# Designing an antibody against a Pedobacter ACT domain-containing protein

Let us begin with a tyrosine. It lay in a strand near the end of our target, an ACT domain-containing protein from Pedobacter, and the starting antibody Fv gathered heavy-chain side chains around it.

The target sequence: MSRYITIISTIIESGSDTGLIALAAAGLQDISEWSIDLEDCDKVIRIVSAKDISNEFCEKLALFGIKASVMQIFDDRYHLM

The starting antibody: VH: QVQLVQSGAEVKKPGASVKVSCKASGYDFAKLVVHWVRQAPGQGLEWMGETLQLIDFETYNEKFKGKATMTRDTSTSTAYMELSSLRSEDTAVYYCTITIVNDDEGVYWGQGTLVTVSS VL: DIVMTQTPLSLSVTPGQPASISCRSSQSLLSDNGNTWLEWYLQKPGQSPKLLIYKVSNRASGVPDRFSGSGSGTDFTLKISRVEAEDVGVYYCFQATGSSSTFGQGTKLEIK

Here is the predicted structure of the unmutated complex.
């Protein structure tokens, strides 16, 4: 089974946006874990998944009004995709 | 040219903890994936987990969750692995080993740290 | 976890003769992007392990061409075309697919 580590920058305007990010992550079965660094100026999200979910995740965030872009995607051996 | 120097051998009693250090030099520490591998006397290699500072990420072998804690200090380019509640079965050589982000063959091993757990 | 099974666990070889070590994984090691993260390591007596082969068949720098790796999916082989005294040690296959990496049990190679 493959592993992807997806690094996403976001624009978070309120604390309620964190709840919407959690909801977006919960809606994708292939995500095994995620975290967000709220102290980082880019509000970086790290997602571990079995498939490349980067487009789907950013689309879910966009439906919630949260701007996000994919910074990097790492494969099993930490190669950049 | 990456070099890894580990802390010295330790003798511990059951129930104690031990913290092994691994100082890296010769490359940007943030881009080093630090793995920990143990080898009990006369036995094979066992992968314990990995950390990567660049993305503040770590993964543990399920066997070692709650037993091992991997940390790092970027200011000293040093990775740490701490084992708690030591038992005689934890007697082993503990290696740190490095792979490099986006590099297939950049693999480096520390010299190993013998941890002996005896009554 | 993906279990890596090596056979044989021990080899005794006359110098100059070939050796072959098999490694089988409990699941396919082919990743979605077409890479197979299968490596071979040699641990010589009293030393830390050293990388021999990465991505199934690529020799690491400084590894003699008598070492070759092959295989796909779940079945992998390390071959030594002519064993030399310096090849003594324990050989490990290693997989880095998914969230957990695993070593095989090791194959001890000795000179007869």
């Amino acid at each position: 089974m493959s592993r992807y580590i997806t690094i996403i920058s976001t624009i978070i305007e309120s604390g309620s946006d964190t709840g919407l990010i959690a909801l977006a992550a919960a809606g994708l079965q292939d995500i095994s874990e995620w975290s967000i660094d709220l102290e980082d100026c880019d509000k970086v999200i790290r997602i571990v998944s079995a498939k490349d979910i980067s487009n789907e995740f950013c689309e879910k965030l966009a439906l919630f009004g949260i701007k996000a872009s994919v910074m990097q995607i790492f494969d099993d051996r930490y190669h950049l995709m | 040219q990456v070099q890894l120097v580990q802390s010295g051998a330790e003798v511990k009693k059951p129930g104690a903890s031990v913290k092994v250090s691994c100082k890296a030099s010769g490359y940007d520490f943030a881009k080093l994936v630090v793995h920990w591998v143990r080898q009990a006397p006369g036995q094979g290699l066992e992968w314990m987990g990995e950390t990567l500072q660049l993305i503040d990420f770590e993964t543990y072998n399920e066997k070692f969750k709650g037993k091992a804690t991997m940390t790092r200090d970027t200011s000293t380019s040093t990775a740490y692995m701490e084992l708690s509640s030591l038992r005689s079965e934890d007697t082993a050589v503990y290696y740190c080993t490095i792979t490099i982000v986006n590099d297939d063959e950049g693999v480096y091993w520390g010299q190993g740290t013998l941890v002996t757990v005896s009554s | 976890d993906i279990v890596m099974t090596q056979t044989p666990l021990s080899l005794s070889v006359t110098p100059g003769q070939p050796a072959s070590i098999s490694c089988r994984s409990s699941q396919s090691l082919l990743s979605d992007n077409g890479n197979t993260w299968l490596e071979w390591y040699l641990q010589k007596p009293g030393q830390s392990p050293k990388l021999l082969i990465y991505k199934v068949s690529n020799r690491a720098s400084g590894v003699p061409d008598r070492f070759s790796g092959s295989g796909s999916g779940t079945d992998f082989t390390l071959k030594i075309s002519r064993v030399e005294a310096e090849d003594v040690g324990v050989y490990y296959c290693f997989q880095a697919t998914g969230s957990s990496s695993t070593f095989g049990q090791g194959t001890k190679l000795e000179i007869k």

Every structure and outcome you will meet was computed, and none came from an assay. Antibody residues carry H: or L: for the heavy or light chain, target residues have no prefix, and numbering is sequential along each chain.

Our tyrosine was Tyr78. Beside it, the heavy chain covered Ile5, Ile7, Val48 and Phe74, while the light chain met the target's N-terminus and the charged run of Asp75, Asp76 and Arg77.

## Mutant 1: L:E39Y

In CDR-L1, L:Glu39 formed a salt bridge with Arg77. With L:E39Y, the prediction was that the antibody might well bind just as before.

The tyrosine only grazed Arg77, which lost H:Thr99 but gained L:Ala96 as a neighbour. Apparently the salt bridge could be spared. The starting design stayed in place.

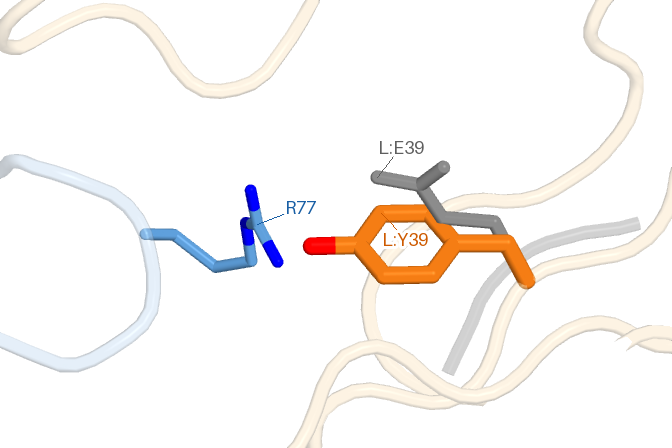
The edit L:E39Y is shown with the old side chain in gray, the new one in orange and the target's Arg77 in blue. Each close-up shows one of several predicted models, with close polar atoms joined by dashes; the text follows the consensus of the predictions, so the two can differ.

## Mutant 2: L:E39R

Next, the same glutamate facing Arg77 had its charge reversed. What we got from L:E39R was a decline in predicted binding.

The new arginine scarcely reached Arg77, which now paired with H:Glu50. Since a neutral residue had been tolerated, repulsion between positive charges seemed the likely cause. The glutamate stayed.

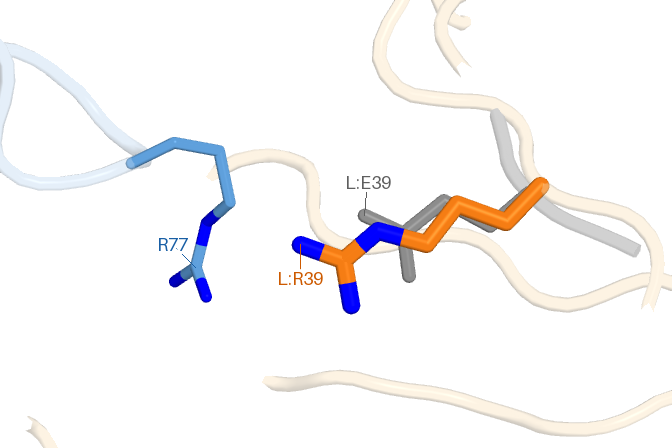
The edit L:E39R is shown beside the target's Arg77.

## Mutant 3: H:D56N, H:G106A and L:D32H

H:Asp56 in CDR-H2 brushed Arg46, H:Gly106 in CDR-H3 had no lasting contact, and L:Asp32 in CDR-L1 hydrogen-bonded to Ser2 and Tyr4. Here H:D56N, H:G106A and L:D32H together raised predicted binding, giving a new best design so far.

H:Asn56 hydrogen-bonded to Asp37 and, through its backbone, to Arg46, while H:Ala106 just reached Arg77. L:His32 lay against Ser2, Arg3 and Tyr4 and bonded to the backbones of Ser2 and Ala50. All three edits went forward, and none could claim the credit alone.

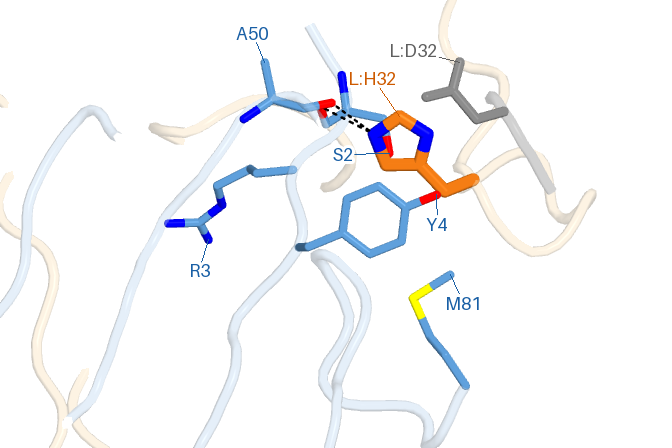
The edit L:D32H is shown with the target's Ser2, Arg3, Tyr4, Ala50 and Met81.

## Mutant 4: H:D103W

H:Asp103, in CDR-H3, made only glancing contact with Arg77 and His79. For the H:D103W mutant, computed affinity stayed level with the best design so far.

The tryptophan found no stable partner on the target, which suggested that its extra surface went unused. It was not kept.

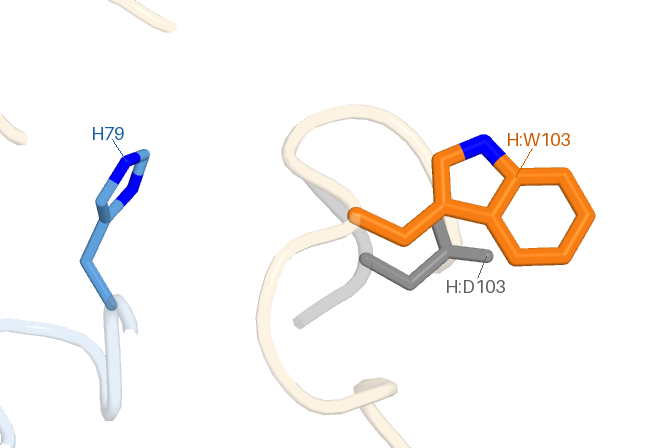
The edit H:D103W is shown near the target's His79.

## Mutant 5: L:S99F

In CDR-L3, L:Ser99 sat at the fringe of Met1 and Arg3. Binding was modelled for L:S99F, which neither helped nor hurt.

The ring settled against Arg3, Val48, Ser49 and Ala50, but H:Asn102 lost hydrogen bonds to Tyr78 and Leu80. Gains and losses may have cancelled, and the serine remained.

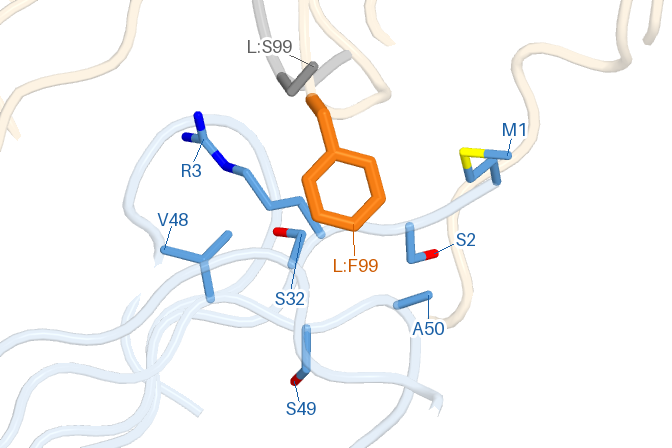
The edit L:S99F is shown among the target's Met1, Ser2, Arg3, Ser32, Val48, Ser49 and Ala50.

## Mutant 6: L:W37Y

L:Trp37, in CDR-L1, hydrogen-bonded to Asp75 and rested against Asp75, Arg77 and His79. The L:W37Y form was predicted to grip the target more tightly, and it became the best design so far.

The tyrosine lay against Asp76 and Arg77. Nearby, the backbone of H:Asp104 gained a hydrogen bond to Arg77, and L:Ser31 met Asp76. Perhaps the smaller ring let the surrounding loops close in on this stretch.

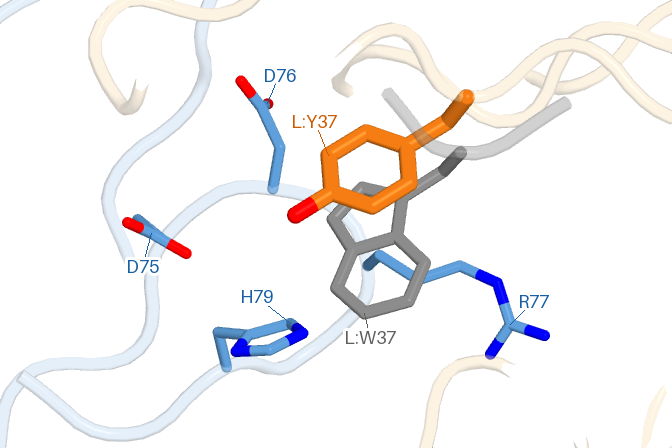
The edit L:W37Y is shown with the target's Asp75, Asp76, Arg77 and His79.

## Mutant 7: L:S99I

By now L:Ser99 lightly touched Arg3 and Val48. With L:S99I, the prediction was that the antibody might well bind less avidly.

The isoleucine leaned on Arg3, and neighbouring L:Gly98 lost its backbone hydrogen bond to that residue. The larger phenylalanine had been tolerated earlier, so branching close to the backbone was a likelier problem than size. The edit was dropped.

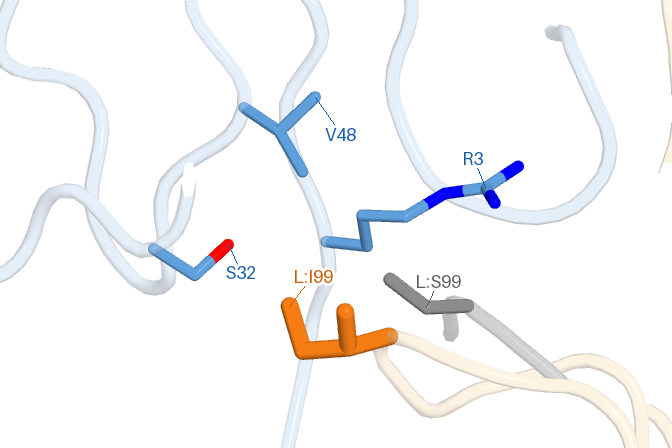
The edit L:S99I is shown with the target's Arg3, Ser32 and Val48.

## Mutant 8: H:F57D

Now consider H:Phe57 in CDR-H2, nestled among Ile5, Arg46, Val48 and Tyr78. Introducing H:F57D gave us a large decline in predicted binding.

The aspartate made a salt bridge with Arg46 and hydrogen bonds to Tyr78, but the pose shifted and H:Glu50 lost its bonds to Arg3 and Tyr78. New polar contacts apparently could not replace a ring covering a hydrophobic patch, and the phenylalanine stayed.

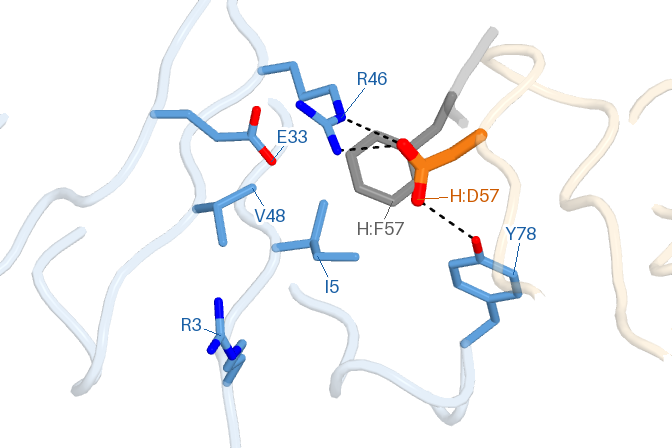
The edit H:F57D is shown with the target's Arg3, Ile5, Glu33, Arg46, Val48 and Tyr78.

## Mutant 9: L:Y37R

L:Tyr37 lay against Asp76 and Arg77, an acid and a base. Here L:Y37R sharply lowered computed binding and was discarded.

The arginine kept both neighbours and even formed a salt bridge with Asp76, but L:Ser31 came away from Asp76 and L:His32 from Asp75. A flexible, positive side chain beside Arg77 was probably a poor substitute for a flat ring.

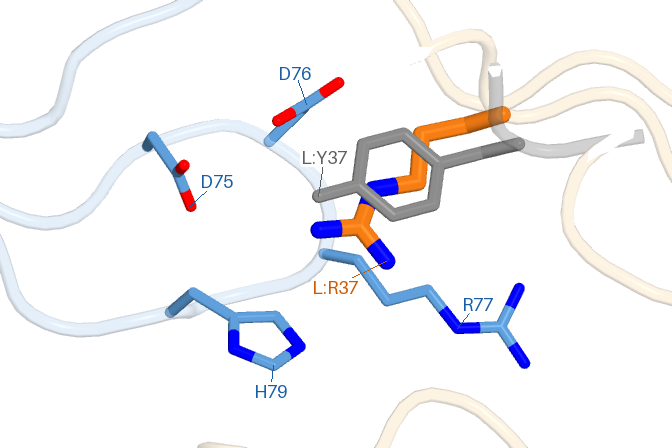
The edit L:Y37R is shown with the target's Asp75, Asp76, Arg77 and His79.

## Mutant 10: L:Y37F

What if that tyrosine, still against Asp76 and Arg77, lost only its hydroxyl? For the L:Y37F mutant, predicted affinity stayed about level.

The phenylalanine touched the same residues and also His79, although H:Asp104 lost its backbone bond to Arg77. This suggested that the ring mattered more than the hydroxyl. The tyrosine was retained.

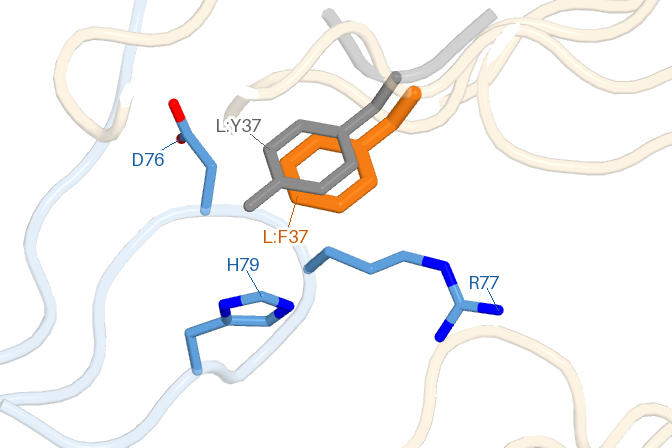
The edit L:Y37F is shown with the target's Asp76, Arg77 and His79.

## Mutant 11: H:L52S, H:I55S and L:A96P

In CDR-H2, H:Leu52 rested on Tyr78, while H:Ile55 covered Ile7 and Phe74 and bonded through its backbone to Arg46. In CDR-L3, L:Ala96 skimmed Arg77. Binding was modelled for H:L52S, H:I55S and L:A96P, which together hurt it badly.

H:Ser52 hydrogen-bonded to Tyr78, H:Ser55 touched Ile5 and L:Pro96 engaged Arg77, but H:Phe57 lost Ile5, Arg46 and Val48. Shrinking the hydrophobic side chains may have undone that cluster, though the proline could also have contributed. None was kept.

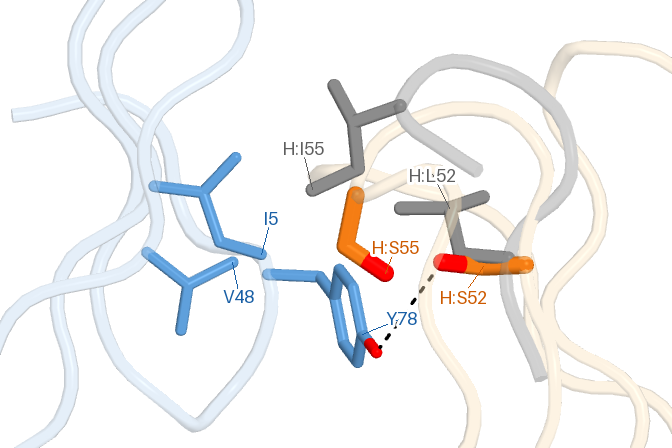
The edits H:I55S and H:L52S are shown with the target's Ile5, Val48 and Tyr78, the old binder laid onto the new pose.

## Mutant 12: H:V33F

H:Val33, in CDR-H1, sat directly against Tyr78. The H:V33F form was predicted to grip the target far less tightly.

No reliable pose emerged, so there were no contacts to explain the result. One plausible reading was that the larger ring crowded the space for Tyr78. The valine stayed.

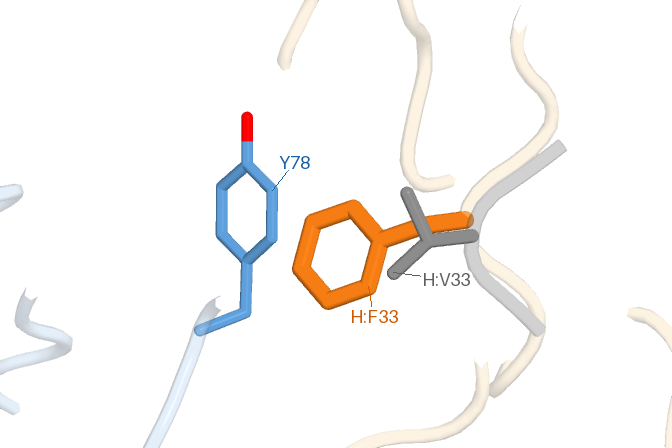
The edit H:V33F is shown beside the target's Tyr78.

## Mutant 13: H:F57S

We returned to H:Phe57 and its neighbours Ile5, Arg46, Val48 and Tyr78. With H:F57S, the antibody was expected to bind less avidly.

The serine retained only Arg46, while H:Ile55 lost Phe74 and H:Glu50 lost its salt bridge with Arg3. Since a neutral replacement also fell short, the missing ring probably explained part of the aspartate's effect as well. The edit was set aside.

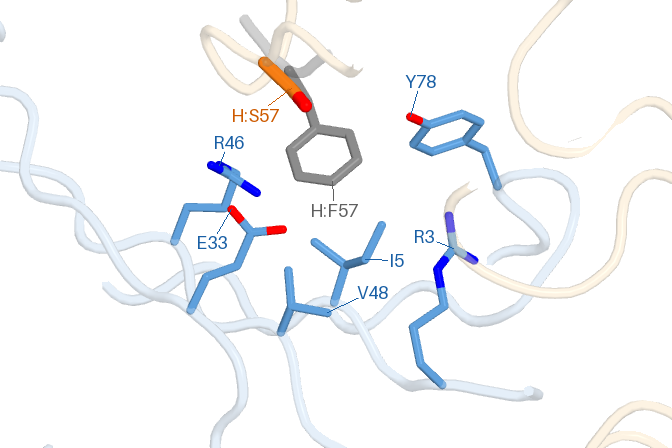
The edit H:F57S is shown with the target's Arg3, Ile5, Glu33, Arg46, Val48 and Tyr78.

## Mutant 14: L:H32D

L:His32 now touched and hydrogen-bonded to Ser2, Tyr4 and Asp75. Introducing L:H32D restored the starting residue, and what we got was an improvement in predicted binding and a new best design so far.

The aspartate held on to Ser2 and Tyr4 but gave up Asp75, so the contacts did not explain the gain. The result hinted that mutant 3 owed its advantage to the heavy-chain edits, although L:W37Y had since changed the surroundings.

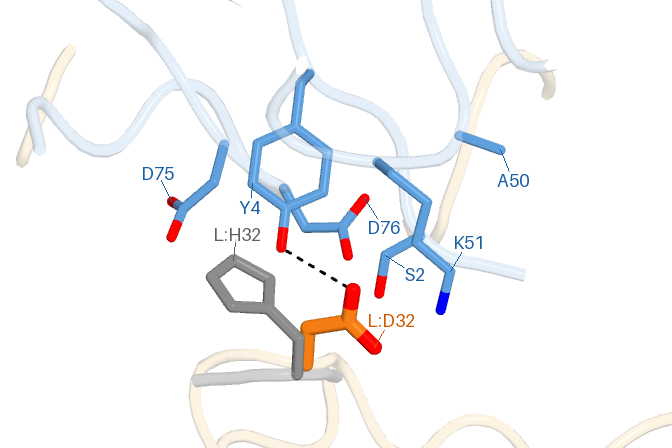
The edit L:H32D is shown with the target's Ser2, Tyr4, Ala50, Lys51, Asp75 and Asp76.

## Mutant 15: L:E39R

The charge reversal came up again in this newer design, where L:Glu39 still paired with Arg77. Here L:E39R greatly lowered predicted binding.

The arginine made no lasting target contact, and Arg77 lost H:Thr99 along with its bonds to the backbones of H:Asp103 and H:Asp104. Repulsion may have cost more now that CDR-H3 held Arg77 more closely. The glutamate remained.

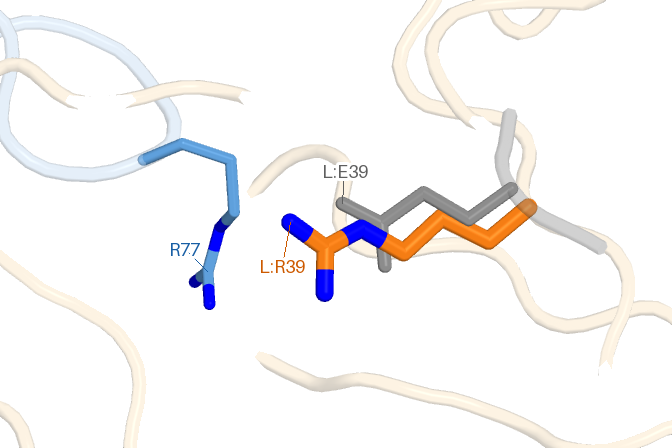
The edit L:E39R is shown with the target's Arg77.

## Mutant 16: L:D32V

The restored L:Asp32 hydrogen-bonded to Tyr4 and, through its backbone, to Ser2. For the L:D32V mutant, computed affinity fell relative to the best design so far.

The valine touched Ser2, Arg3, Tyr4, Asp75 and Met81, but the hydrogen bond to Tyr4 vanished, as did the salt bridge between H:Glu50 and Arg3. This spot seemed to suit a small polar side chain, and the aspartate stayed.

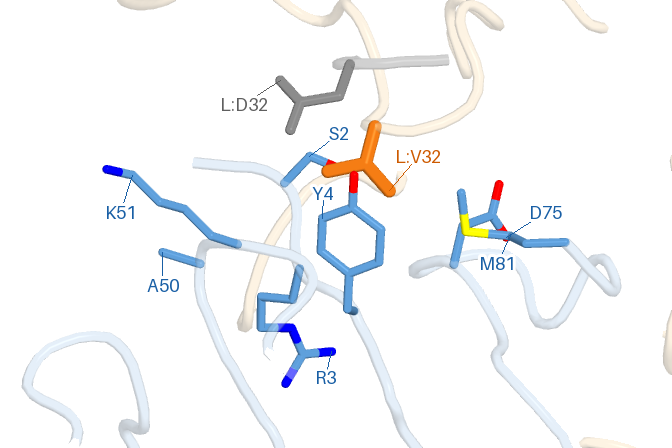
The edit L:D32V is shown with the target's Ser2, Arg3, Tyr4, Ala50, Lys51, Asp75 and Met81.

## What this target wanted

The best design overall was mutant 14, which differed from the start by H:D56N, H:G106A and L:W37Y. It was predicted to bind far better than the starting antibody, with a confidently modelled interface.

Its sequence: VH: QVQLVQSGAEVKKPGASVKVSCKASGYDFAKLVVHWVRQAPGQGLEWMGETLQLINFETYNEKFKGKATMTRDTSTSTAYMELSSLRSEDTAVYYCTITIVNDDEAVYWGQGTLVTVSS VL: DIVMTQTPLSLSVTPGQPASISCRSSQSLLSDNGNTYLEWYLQKPGQSPKLLIYKVSNRASGVPDRFSGSGSGTDFTLKISRVEAEDVGVYYCFQATGSSSTFGQGTKLEIK

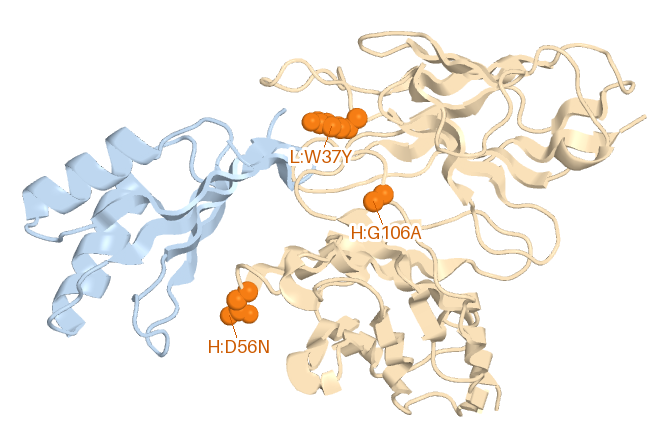
The whole final complex is shown with the target in pale blue, the binder in pale orange and the side chains that differ from the start as orange spheres.

Around Tyr78 and the adjoining strands, the predictions favored a hydrophobic cradle: a compact H:Val33, an aromatic H:Phe57 and probably the aliphatic H:Leu52 and H:Ile55. H:Glu50, never edited, linked Tyr78 and Arg3. H:Asn56 and H:Ala106 belonged to the best design but were never tested separately.

Around Arg77, they favored a single aromatic ring at L:37, tyrosine or phenylalanine, with the CDR-H3 backbone offering hydrogen bonds. Glutamate suited L:39, though tyrosine was tolerated in the starting design. At Ser2 and Tyr4, they preferred L:Asp32 to histidine or valine.

They disfavored arginine at L:37 or L:39, a bulky ring at H:33, small polar residues at H:57 and isoleucine at L:99. A new salt bridge or hydrogen bond did not rescue predicted binding when the ring at H:57 or L:37 was given up to make it.